The target is the ferrous iron transporter FeoA-like domain-containing protein from Cellulomonas.

Target sequence: MPHSYVRLVDLTECAVGAQATVVGVDVPDHAGLRLRELGLRPGAVVAVTHDVGLQGRVVGVGAERFALDVRTCARIHVEPRA

Starting antibody Fv, numbered sequentially along each chain: VH: QVQLQESGPGLVKPSETLSLTCTVSGFSISDSEWHWVRQAPGKGLEWLGVIFVGVLTRYNTPFTSRLTISVDTSKNQFSLKLSSVTAADTAVYYCARFNDPFADHWGQGTLVTVSS VL: EIVLTQSPDFQSVTPKEKVTITCRASQSVGNILHWYQQKPDQSPKLLIKHASTLLSGIPSRFSGSGSGTDFTLTINSLEAEDAATYYCQQARSMIITFGQGTKLEIK

Structure prediction before any mutation:
């Protein structure tokens, strides 16, 4: 299966300027619900716009933009887009 | 019972950094959204930004280059730094807890004056 | 950014009269609109959440209505202690905004 493999990463592994499709949000409880309300849910397209030092990454989902903590980025699983 | 209290210098010189701390008691800072809101004398309420500890931050657009909100979980505190202040930054500064997201708890507010 | 425009900016009101304050949003906020009362030298106090839900301890003369872009705060029989500034606030967007405020004074 040379080029049909699905490559799954988390948001810490996406390049700045890249887009990815959310596959899963492994953030529990209230924080997970809040992220889904902001549009971070399976099937959504997320854009990584720039880094915020050691604290995380700025992302865009729909009309919303915010800085995600690096630990939260590591729990958001995505499929990179070509 | 949740209580919030702002602390910090009441006078800051132009071009310097305004720095405030909100001390939270009766609730873990890690379990909610924590906001800063300000009010210039005789003016309305202006939202500055939010931190959801370990999850996300967002700043109001005019402040994205000057504002930092941070947390010290060991002291149950969150803080505001606003750099390069001018007289337009003179205001009463409130910390607040938002829930769903309306502000259900407010600090008493602290006046910060920017003056030479 | 969602802009909230309140009307009127200021109103001088006789006790016992009905007072209506409006808040118009620049785009739909659903029911994610809240009303606050602020008396001089005090922190804001939440009165109504989600357009129409009155908080515990708030007098029943206060009510809220509306959805989408047009919202109303009503005080059915004004009391002297209701002299304050009133703000609407939306949180449909992560960027929270407040209306410019409506100041009520007693005639």
């Amino acid at each position: 299966m040379p080029h049909s493999y699905v490559r799954l990463v988390d948001l810490t592994e996406c390049a700045v300027g890249a887009q990815a499709t959310v596959v899963g949000v492994d953030v529990p409880d209230h924080a997970g619900l809040r992220l889904r309300e902001l549009g971070l849910r399976p099937g959504a397209v997320v854009a990584v716009t720039h880094d915020v030092g050691l604290q995380g990454r700025v992302v865009g989902v729909g009309a919303e933009r915010f800085a995600l903590d690096v630990r939260t980025c590591a729990r958001i699983h995505v499929e990179p887009r070509a | 019972q949740v209580q919030l209290q702002e602390s910090g210098p009441g006078l800051v010189k132009p071009s310097e950094t305004l720095s405030l701390t909100c001390t939270v008691s009766g609730f873990s800072i890690s379990d909610s959204e924590w906001h800063w809101v300000r009010q210039a004398p005789g003016k309305g309420l202006e939202w500055l930004g939010v931190i959801f500890v370990g999850v996300l931050t967002r700043y109001n657009t005019p402040f994205t280059s000057r504002l930092t909100i941070s947390v010290d979980t060991s002291k149950n505190q969150f803080s505001l730094k606003l750099s390069s202040v001018t007289a337009a930054d003179t205001a009463v500064y409130y910390c607040a807890r938002f829930n769903d997201p309306f502000a259900d708890h407010w600090g008493q507010g602290t006046l910060v004056t920017v003056s030479s | 950014e969602i802009v909230l425009t309140q009307s009127p900016d200021f109103q001088s009101v006789t006790p016992k009269e009905k007072v209506t304050i409006t808040c118009r949003a620049s785009q739909s906020v659903g029911n994610i609109l809240h009303w606050y009362q602020q008396k001089p030298d005090q922190s804001p106090k939440l009165l109504i959440k989600h357009a129409s839900t009155l908080l515990s301890g708030i007098p029943s003369r206060f009510s809220g209505s509306g959805s989408g872009t047009d919202f109303t705060l009503t005080i059915n029989s004004l009391e002297a202690e209701d002299a304050a500034t009133y703000y609407c606030q939306q949180a449909r967007s992560m960027i929270i905004t407040f209306g410019q405020g409506t100041k009520l004074e007693i005639k």

All structures and binding effects here are computed rather than measured, and would need confirming by experiment.

The first mutant, heavy-chain p.Leu56Val, scores below the starting design. Leu56, in CDR-H2, rests against target Phe66. The shorter valine may reach that ring less well in this setting, but the mutant has no reliable modelled pose to show it. The starting design remains the reference, the best design so far, on which each new mutant is built.

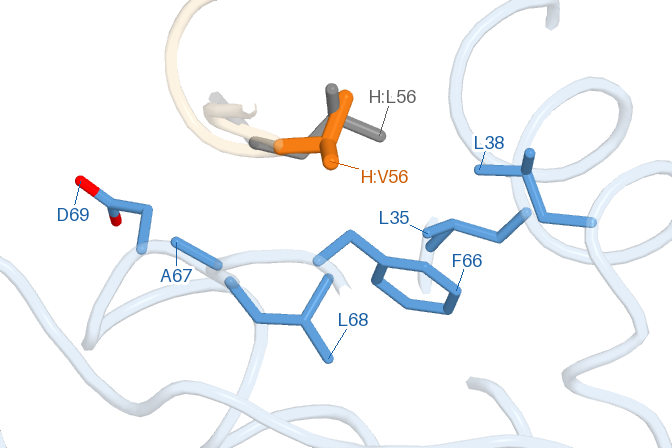
Heavy-chain p.Leu56Val, with the old side chain gray, the new one orange, and target residues including Leu38, Phe66 and Leu68 blue. Only one of the repeated predictions is pictured each time, with dashes for its possible hydrogen bonds; only those that persist from model to model count as bonds in the text.

Heavy-chain p.Phe52Glu is predicted to diminish binding. In the reference, this CDR-H2 ring lies against target His30 and Ala31, both in a helix. The mutant cannot be placed with confidence; a charged carboxylate is probably a poor substitute for a broad nonpolar face.

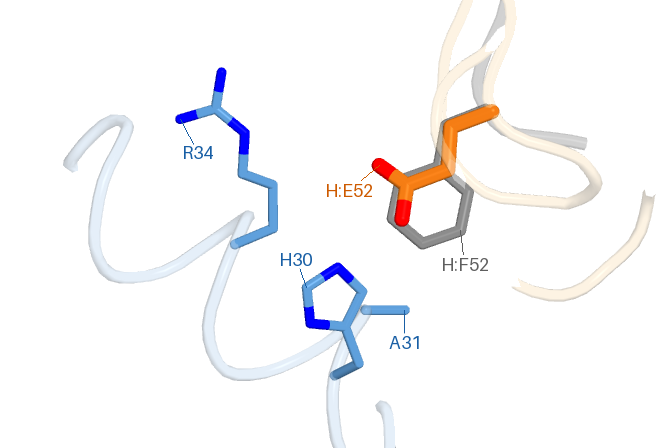
Heavy-chain p.Phe52Glu, overlaid on the reference pose, with target His30, Ala31 and Arg34.

Heavy-chain p.Pro101His/light-chain p.Ser93Pro scores far above the reference and replaces it. In CDR-H3, Pro101 only grazes target Arg34, whereas histidine hydrogen-bonds to it. In CDR-L3, Ser93 brushes target Glu64, and proline instead brushes Glu37 and Leu38.

Elsewhere, heavy-chain Arg58 trades packing against target Arg65 for a salt bridge with Glu64, and light-chain Met94 shifts from target Phe66 to Arg34. New polar bonds and altered loop shapes may both contribute, but the two mutations cannot be credited separately.

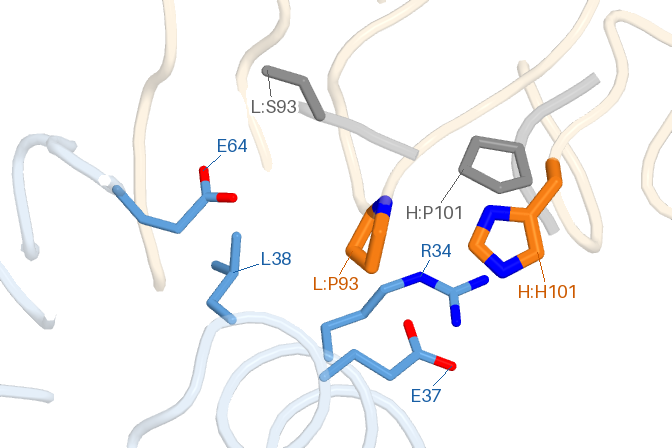
Heavy-chain p.Pro101His/light-chain p.Ser93Pro with target Arg34, Glu37, Leu38 and Glu64.

With heavy-chain p.Glu33Tyr, the antibody is predicted to bind much more weakly. Glu33, in CDR-H1, forms a salt bridge with target Arg34. No dependable pose emerges for the mutant, but a neutral, bulkier tyrosine cannot supply that charge pairing, which is the likely cost.

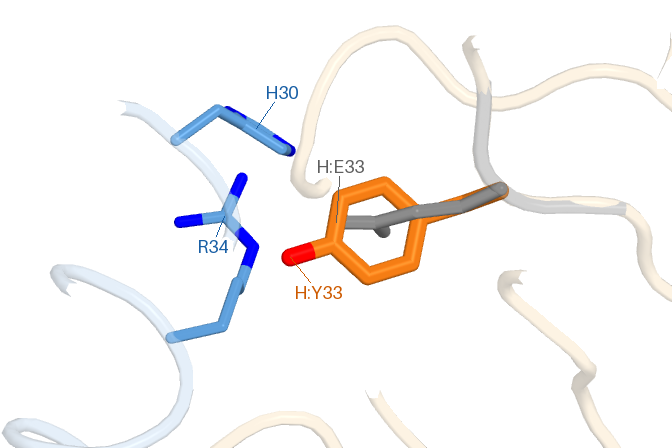
Heavy-chain p.Glu33Tyr, overlaid on the reference pose, with target His30 and Arg34.

Heavy-chain p.Phe52Asp/p.Leu56Val scores far below the reference. Phe52 now covers target His30, Ala31 and Arg34, while Leu56 only skims Leu35, Leu38 and the strand from Ala67 to Asp69. The mutant's placement is uncertain. Exchanging the ring for an acid echoes p.Phe52Glu and plausibly hurts, although this pair does not isolate it.

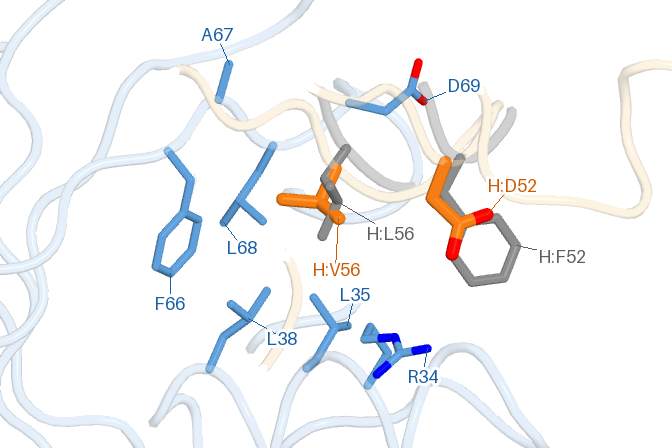
Heavy-chain p.Phe52Asp/p.Leu56Val with target residues including Arg34, Leu38, Phe66 and Leu68.

Heavy-chain p.Glu33Trp/p.Gly54His is predicted to diminish binding sharply. It removes the acid paired with target Arg34 and adds a side chain to a CDR-H2 glycine whose backbone hydrogen-bonds to target Thr72. Lost charge, crowding or backbone strain could each matter, and there is no trustworthy structure to distinguish them.

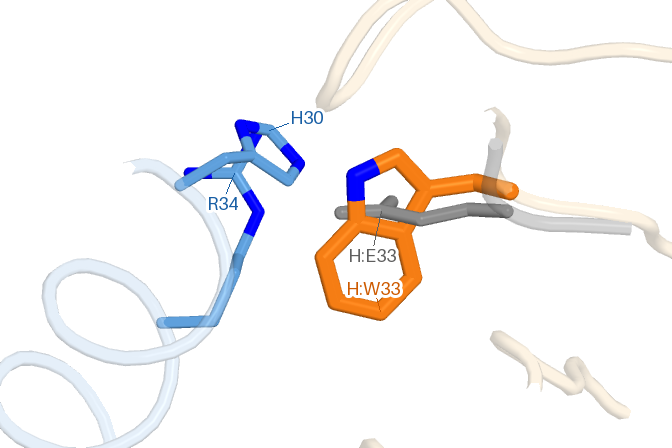
Heavy-chain p.Glu33Trp, overlaid on the reference pose, with target His30 and Arg34.

Heavy-chain p.Leu56Val, made alone on the current reference, is predicted to boost binding and is carried forward. Where leucine makes only glancing contact, valine nestles against target Leu38, Phe66 and Leu68. Light-chain Arg92 also gains a salt bridge with target Glu64.

The same mutation scores below the reference when made on the starting design. The intervening CDR-H3 and CDR-L3 mutations may seat the antibody differently, so that a compact, branched side chain now fits this hydrophobic patch.

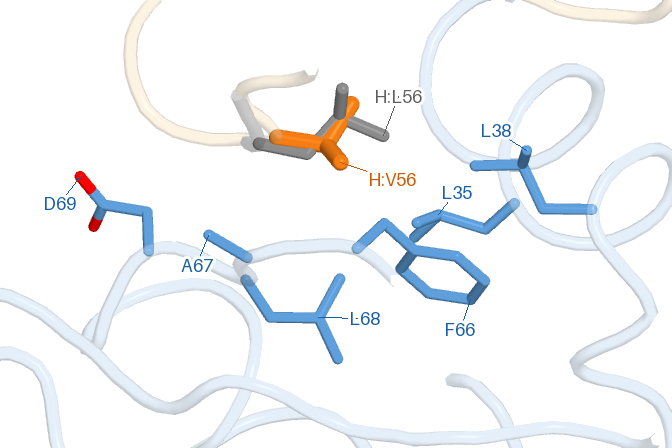
Heavy-chain p.Leu56Val with target Leu35, Leu38 and Phe66 through Asp69.

The mutant carrying heavy-chain p.Arg58Glu/p.Asp100Glu scores far below the new reference. Arg58, in CDR-H2, forms a salt bridge with target Glu64, hydrogen-bonds to the Arg65 backbone and leans on Phe66. Asp100, in CDR-H3, holds target Arg34 through a salt bridge and a backbone hydrogen bond. The mutant's pose is unresolved, so repulsion between heavy-chain Glu58 and target Glu64 is only a plausible cause.

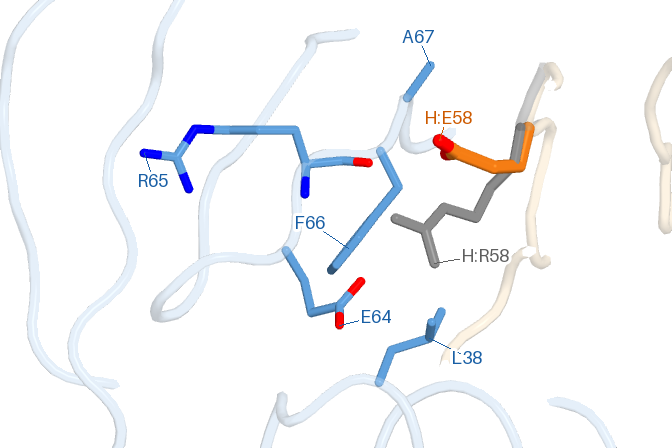
Heavy-chain p.Arg58Glu, overlaid on the reference pose, with target residues including Glu64, Arg65 and Phe66.

Heavy-chain p.Val55Asn/light-chain p.Pro93Asn is predicted to bind far more weakly. Val55, in CDR-H2, sits against target Ala31 and Leu35 and bonds backbone to backbone with Asp69, while Pro93 now rests on target Glu37. Both mutations put polar amides in place of nonpolar packing groups. That may explain the drop, though the complex is not reliably modelled.

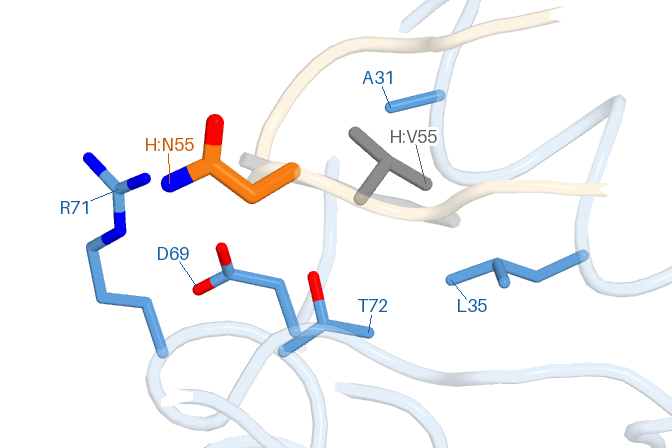
Heavy-chain p.Val55Asn, overlaid on the reference pose, with target residues including Ala31, Leu35 and Asp69.

Combining heavy-chain p.Arg58Asp/light-chain p.Met94Asn is predicted to diminish binding greatly. An acid again replaces the arginine paired with target Glu64, and CDR-L3 loses the long, flexible methionine lying against target Arg34. No convincing pose results. Charge repulsion and lost packing are both reasonable suspects.

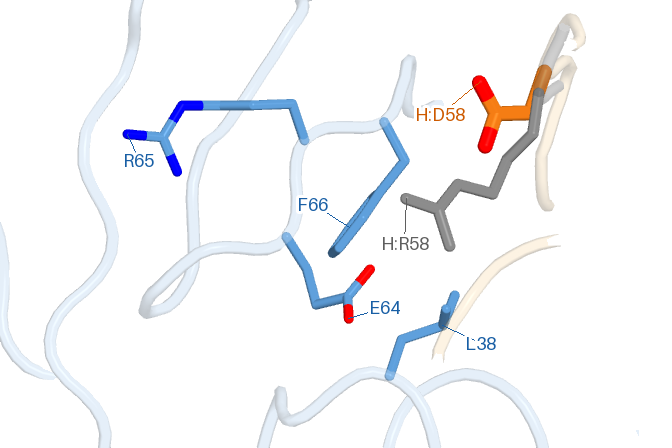
Heavy-chain p.Arg58Asp, overlaid on the reference pose, with target Leu38, Glu64, Arg65 and Phe66.

Heavy-chain p.Glu33Tyr/p.Val55Gln scores far below the reference. Glu33 by now hydrogen-bonds to target His30 as well as pairing with Arg34, and Val55 still meets target Ala31 and Leu35. The mutant's contacts cannot be assigned. Since tyrosine alone causes a large predicted loss on an earlier reference, this result says little about glutamine.

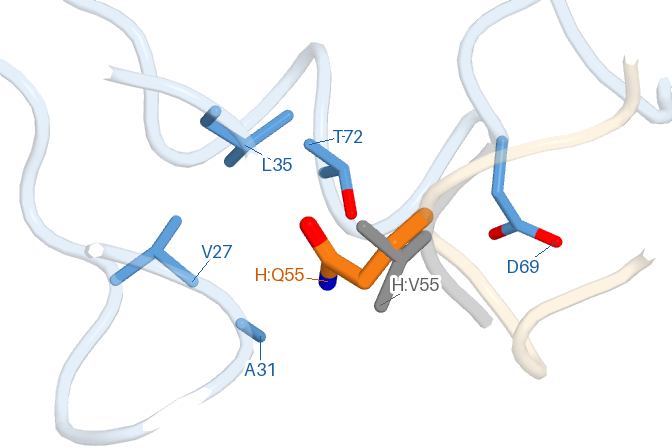
Heavy-chain p.Val55Gln, overlaid on the reference pose, with target residues including Ala31, Leu35 and Asp69.

With heavy-chain p.Phe52Leu/p.Arg58Gln, the Fv is predicted to bind more weakly. Leucine preserves the packing against target His30, Ala31 and Arg34. Glutamine stays against target Phe66 but loses the Glu64 salt bridge and the bond to the Arg65 backbone, and light-chain Arg92 also lets go of target Glu64. These losses suggest that packing alone is not enough at position 58, though the smaller side chain at 52 may contribute.

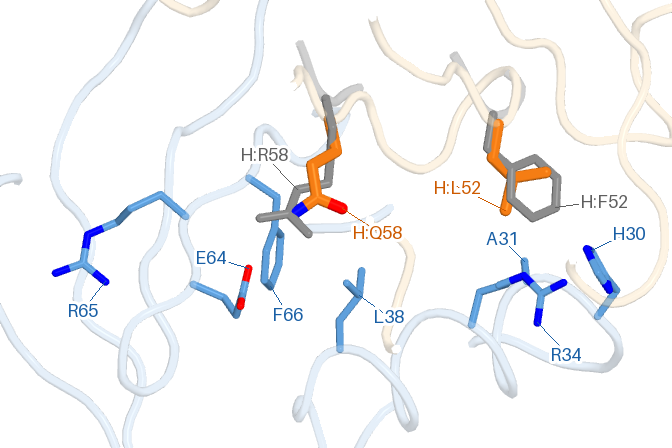
Heavy-chain p.Phe52Leu/p.Arg58Gln with target residues including His30, Arg34, Glu64 and Phe66.

Heavy-chain p.Asp100Glu/light-chain p.Ala91Asp is predicted to bind more tightly and becomes the reference. Position 100 gives up its salt bridge and backbone hydrogen bond with target Arg34, and the longer glutamate lies against His30. In CDR-L3, Ala91 has no steady contact, but aspartate forms its own salt bridge with target Arg34.

Heavy-chain His101 gains a hydrogen bond to target Glu37, and light-chain Pro93 picks up target Leu38 as heavy-chain Val56 leaves it. Supplying the acid from the light chain may free CDR-H3 for other contacts, although neither mutation is tested alone.

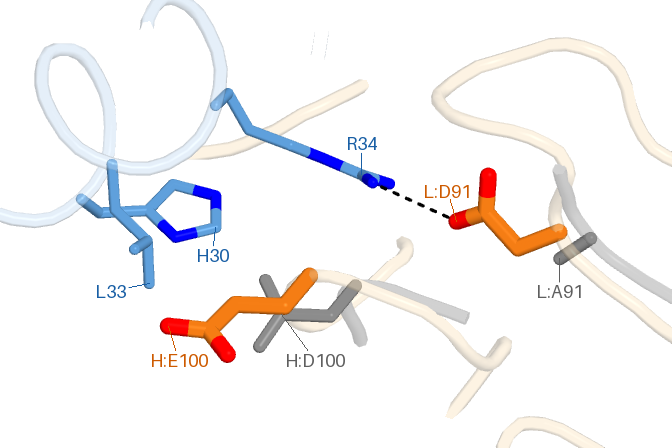
Heavy-chain p.Asp100Glu/light-chain p.Ala91Asp with target His30, Leu33 and Arg34.

Against this reference, heavy-chain p.Phe52Ser/p.Glu100Leu is predicted to diminish binding severely. Both original side chains touch target His30, and Phe52 also covers target Ala31 and Arg34. Serine is probably too small to replace the ring, while leucine removes a negative charge near these polar residues. Without a credible pose, their shares remain unclear.

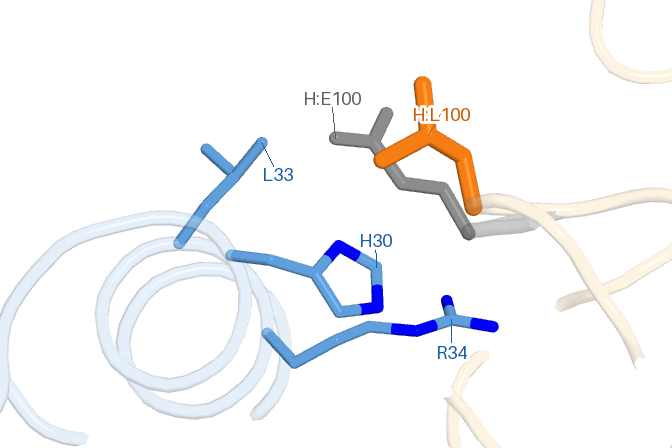
Heavy-chain p.Glu100Leu, overlaid on the reference pose, with target His30, Leu33 and Arg34.

Heavy-chain p.Glu33Ile/light-chain p.Pro93Ala scores below the reference. Isoleucine merely grazes target His30 and Arg34, where glutamate makes a hydrogen bond and a salt bridge. Alanine keeps proline's contact with target Glu37 but not with Leu38.

Heavy-chain Val56 and His101 gain packing against target Leu38 and Arg34, respectively. However, heavy-chain Arg58 loses its bond to the target Arg65 backbone, His101 its bond to target Glu37, and light-chain Arg92 its bridge to target Glu64. The added packing apparently cannot make up for the thinner polar network.

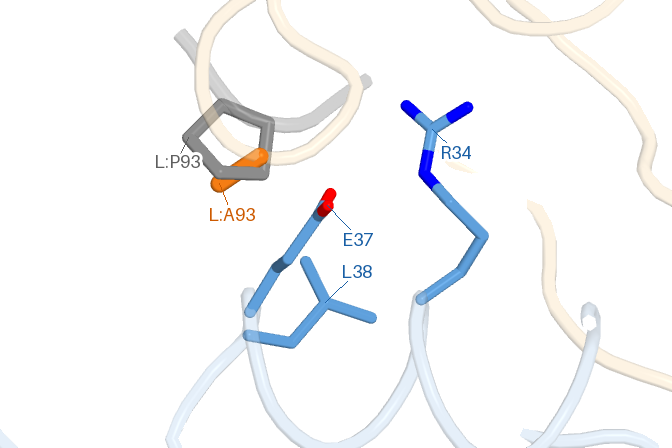
Light-chain p.Pro93Ala with target Arg34, Glu37 and Leu38.

Heavy-chain p.Glu100Asp/p.His101Glu is predicted to bind much more weakly. Aspartate at 100 packs and hydrogen-bonds with both target His30 and Arg34, but glutamate at 101 replaces a hydrogen bond to target Glu37 with a like charge close by. Heavy-chain Glu33 loses its bond to target His30, and target Leu38 passes from light-chain Pro93 to heavy-chain Val56. Because earlier references accommodate Asp100, repulsion at 101 is the likelier cause.

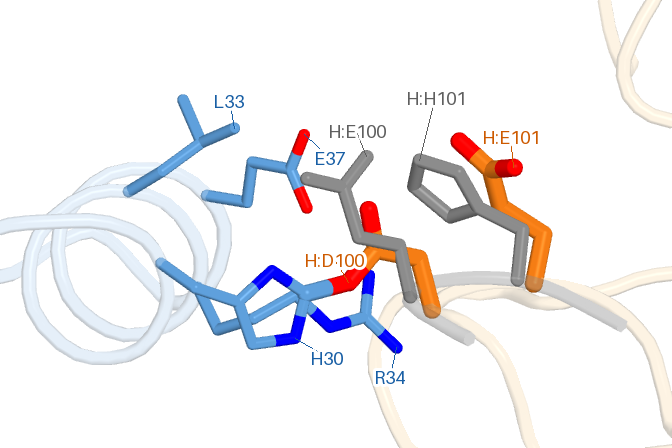
Heavy-chain p.Glu100Asp/p.His101Glu with target His30, Leu33, Arg34 and Glu37.

The best design of the series carries heavy-chain p.Leu56Val/p.Asp100Glu/p.Pro101His and light-chain p.Ala91Asp/p.Ser93Pro. It scores far above the starting design, and its interface is modelled with confidence.

Final sequence: VH: QVQLQESGPGLVKPSETLSLTCTVSGFSISDSEWHWVRQAPGKGLEWLGVIFVGVVTRYNTPFTSRLTISVDTSKNQFSLKLSSVTAADTAVYYCARFNEHFADHWGQGTLVTVSS VL: EIVLTQSPDFQSVTPKEKVTITCRASQSVGNILHWYQQKPDQSPKLLIKHASTLLSGIPSRFSGSGSGTDFTLTINSLEAEDAATYYCQQDRPMIITFGQGTKLEIK

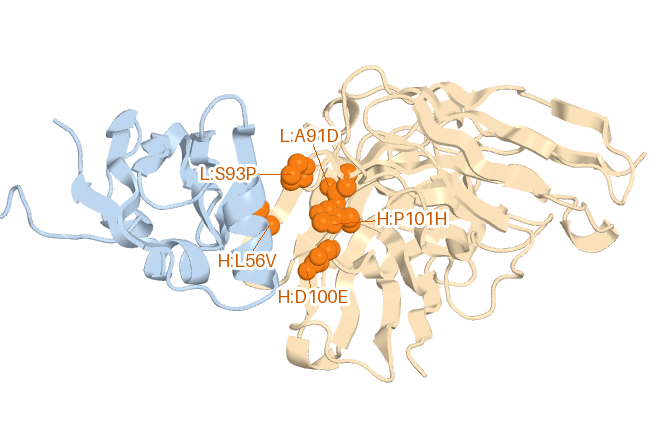
The whole final complex, with the target pale blue, the antibody pale orange, and side chains that differ from the start as orange spheres.

The predictions favor a binder that complements the target's charges around a hydrophobic patch. On the helical side, target Arg34 pairs with acids at heavy-chain 33 and light-chain 91, His30 meets glutamate at heavy-chain 100, and Glu37 hydrogen-bonds with histidine at heavy-chain 101. On the strand side, target Glu64 pairs with arginines at heavy-chain 58 and light-chain 92.

For packing, the favored design has phenylalanine at heavy-chain 52, compact valines at heavy-chain 55 and 56, and proline and methionine at light-chain 93 and 94. The preference for valine at 56 depends on the surrounding loops. The backbones of heavy-chain Gly54, Val55 and Thr57 anchor CDR-H2 to target Thr72, Asp69 and Ala67, respectively.

The predictions argue most directly against tyrosine at heavy-chain 33 and glutamate at heavy-chain 52. Paired mutations also suggest avoiding other uncharged residues at heavy-chain 33, small or polar replacements at the packing positions, loss of the arginine at heavy-chain 58, and acids facing target Glu37 or Glu64.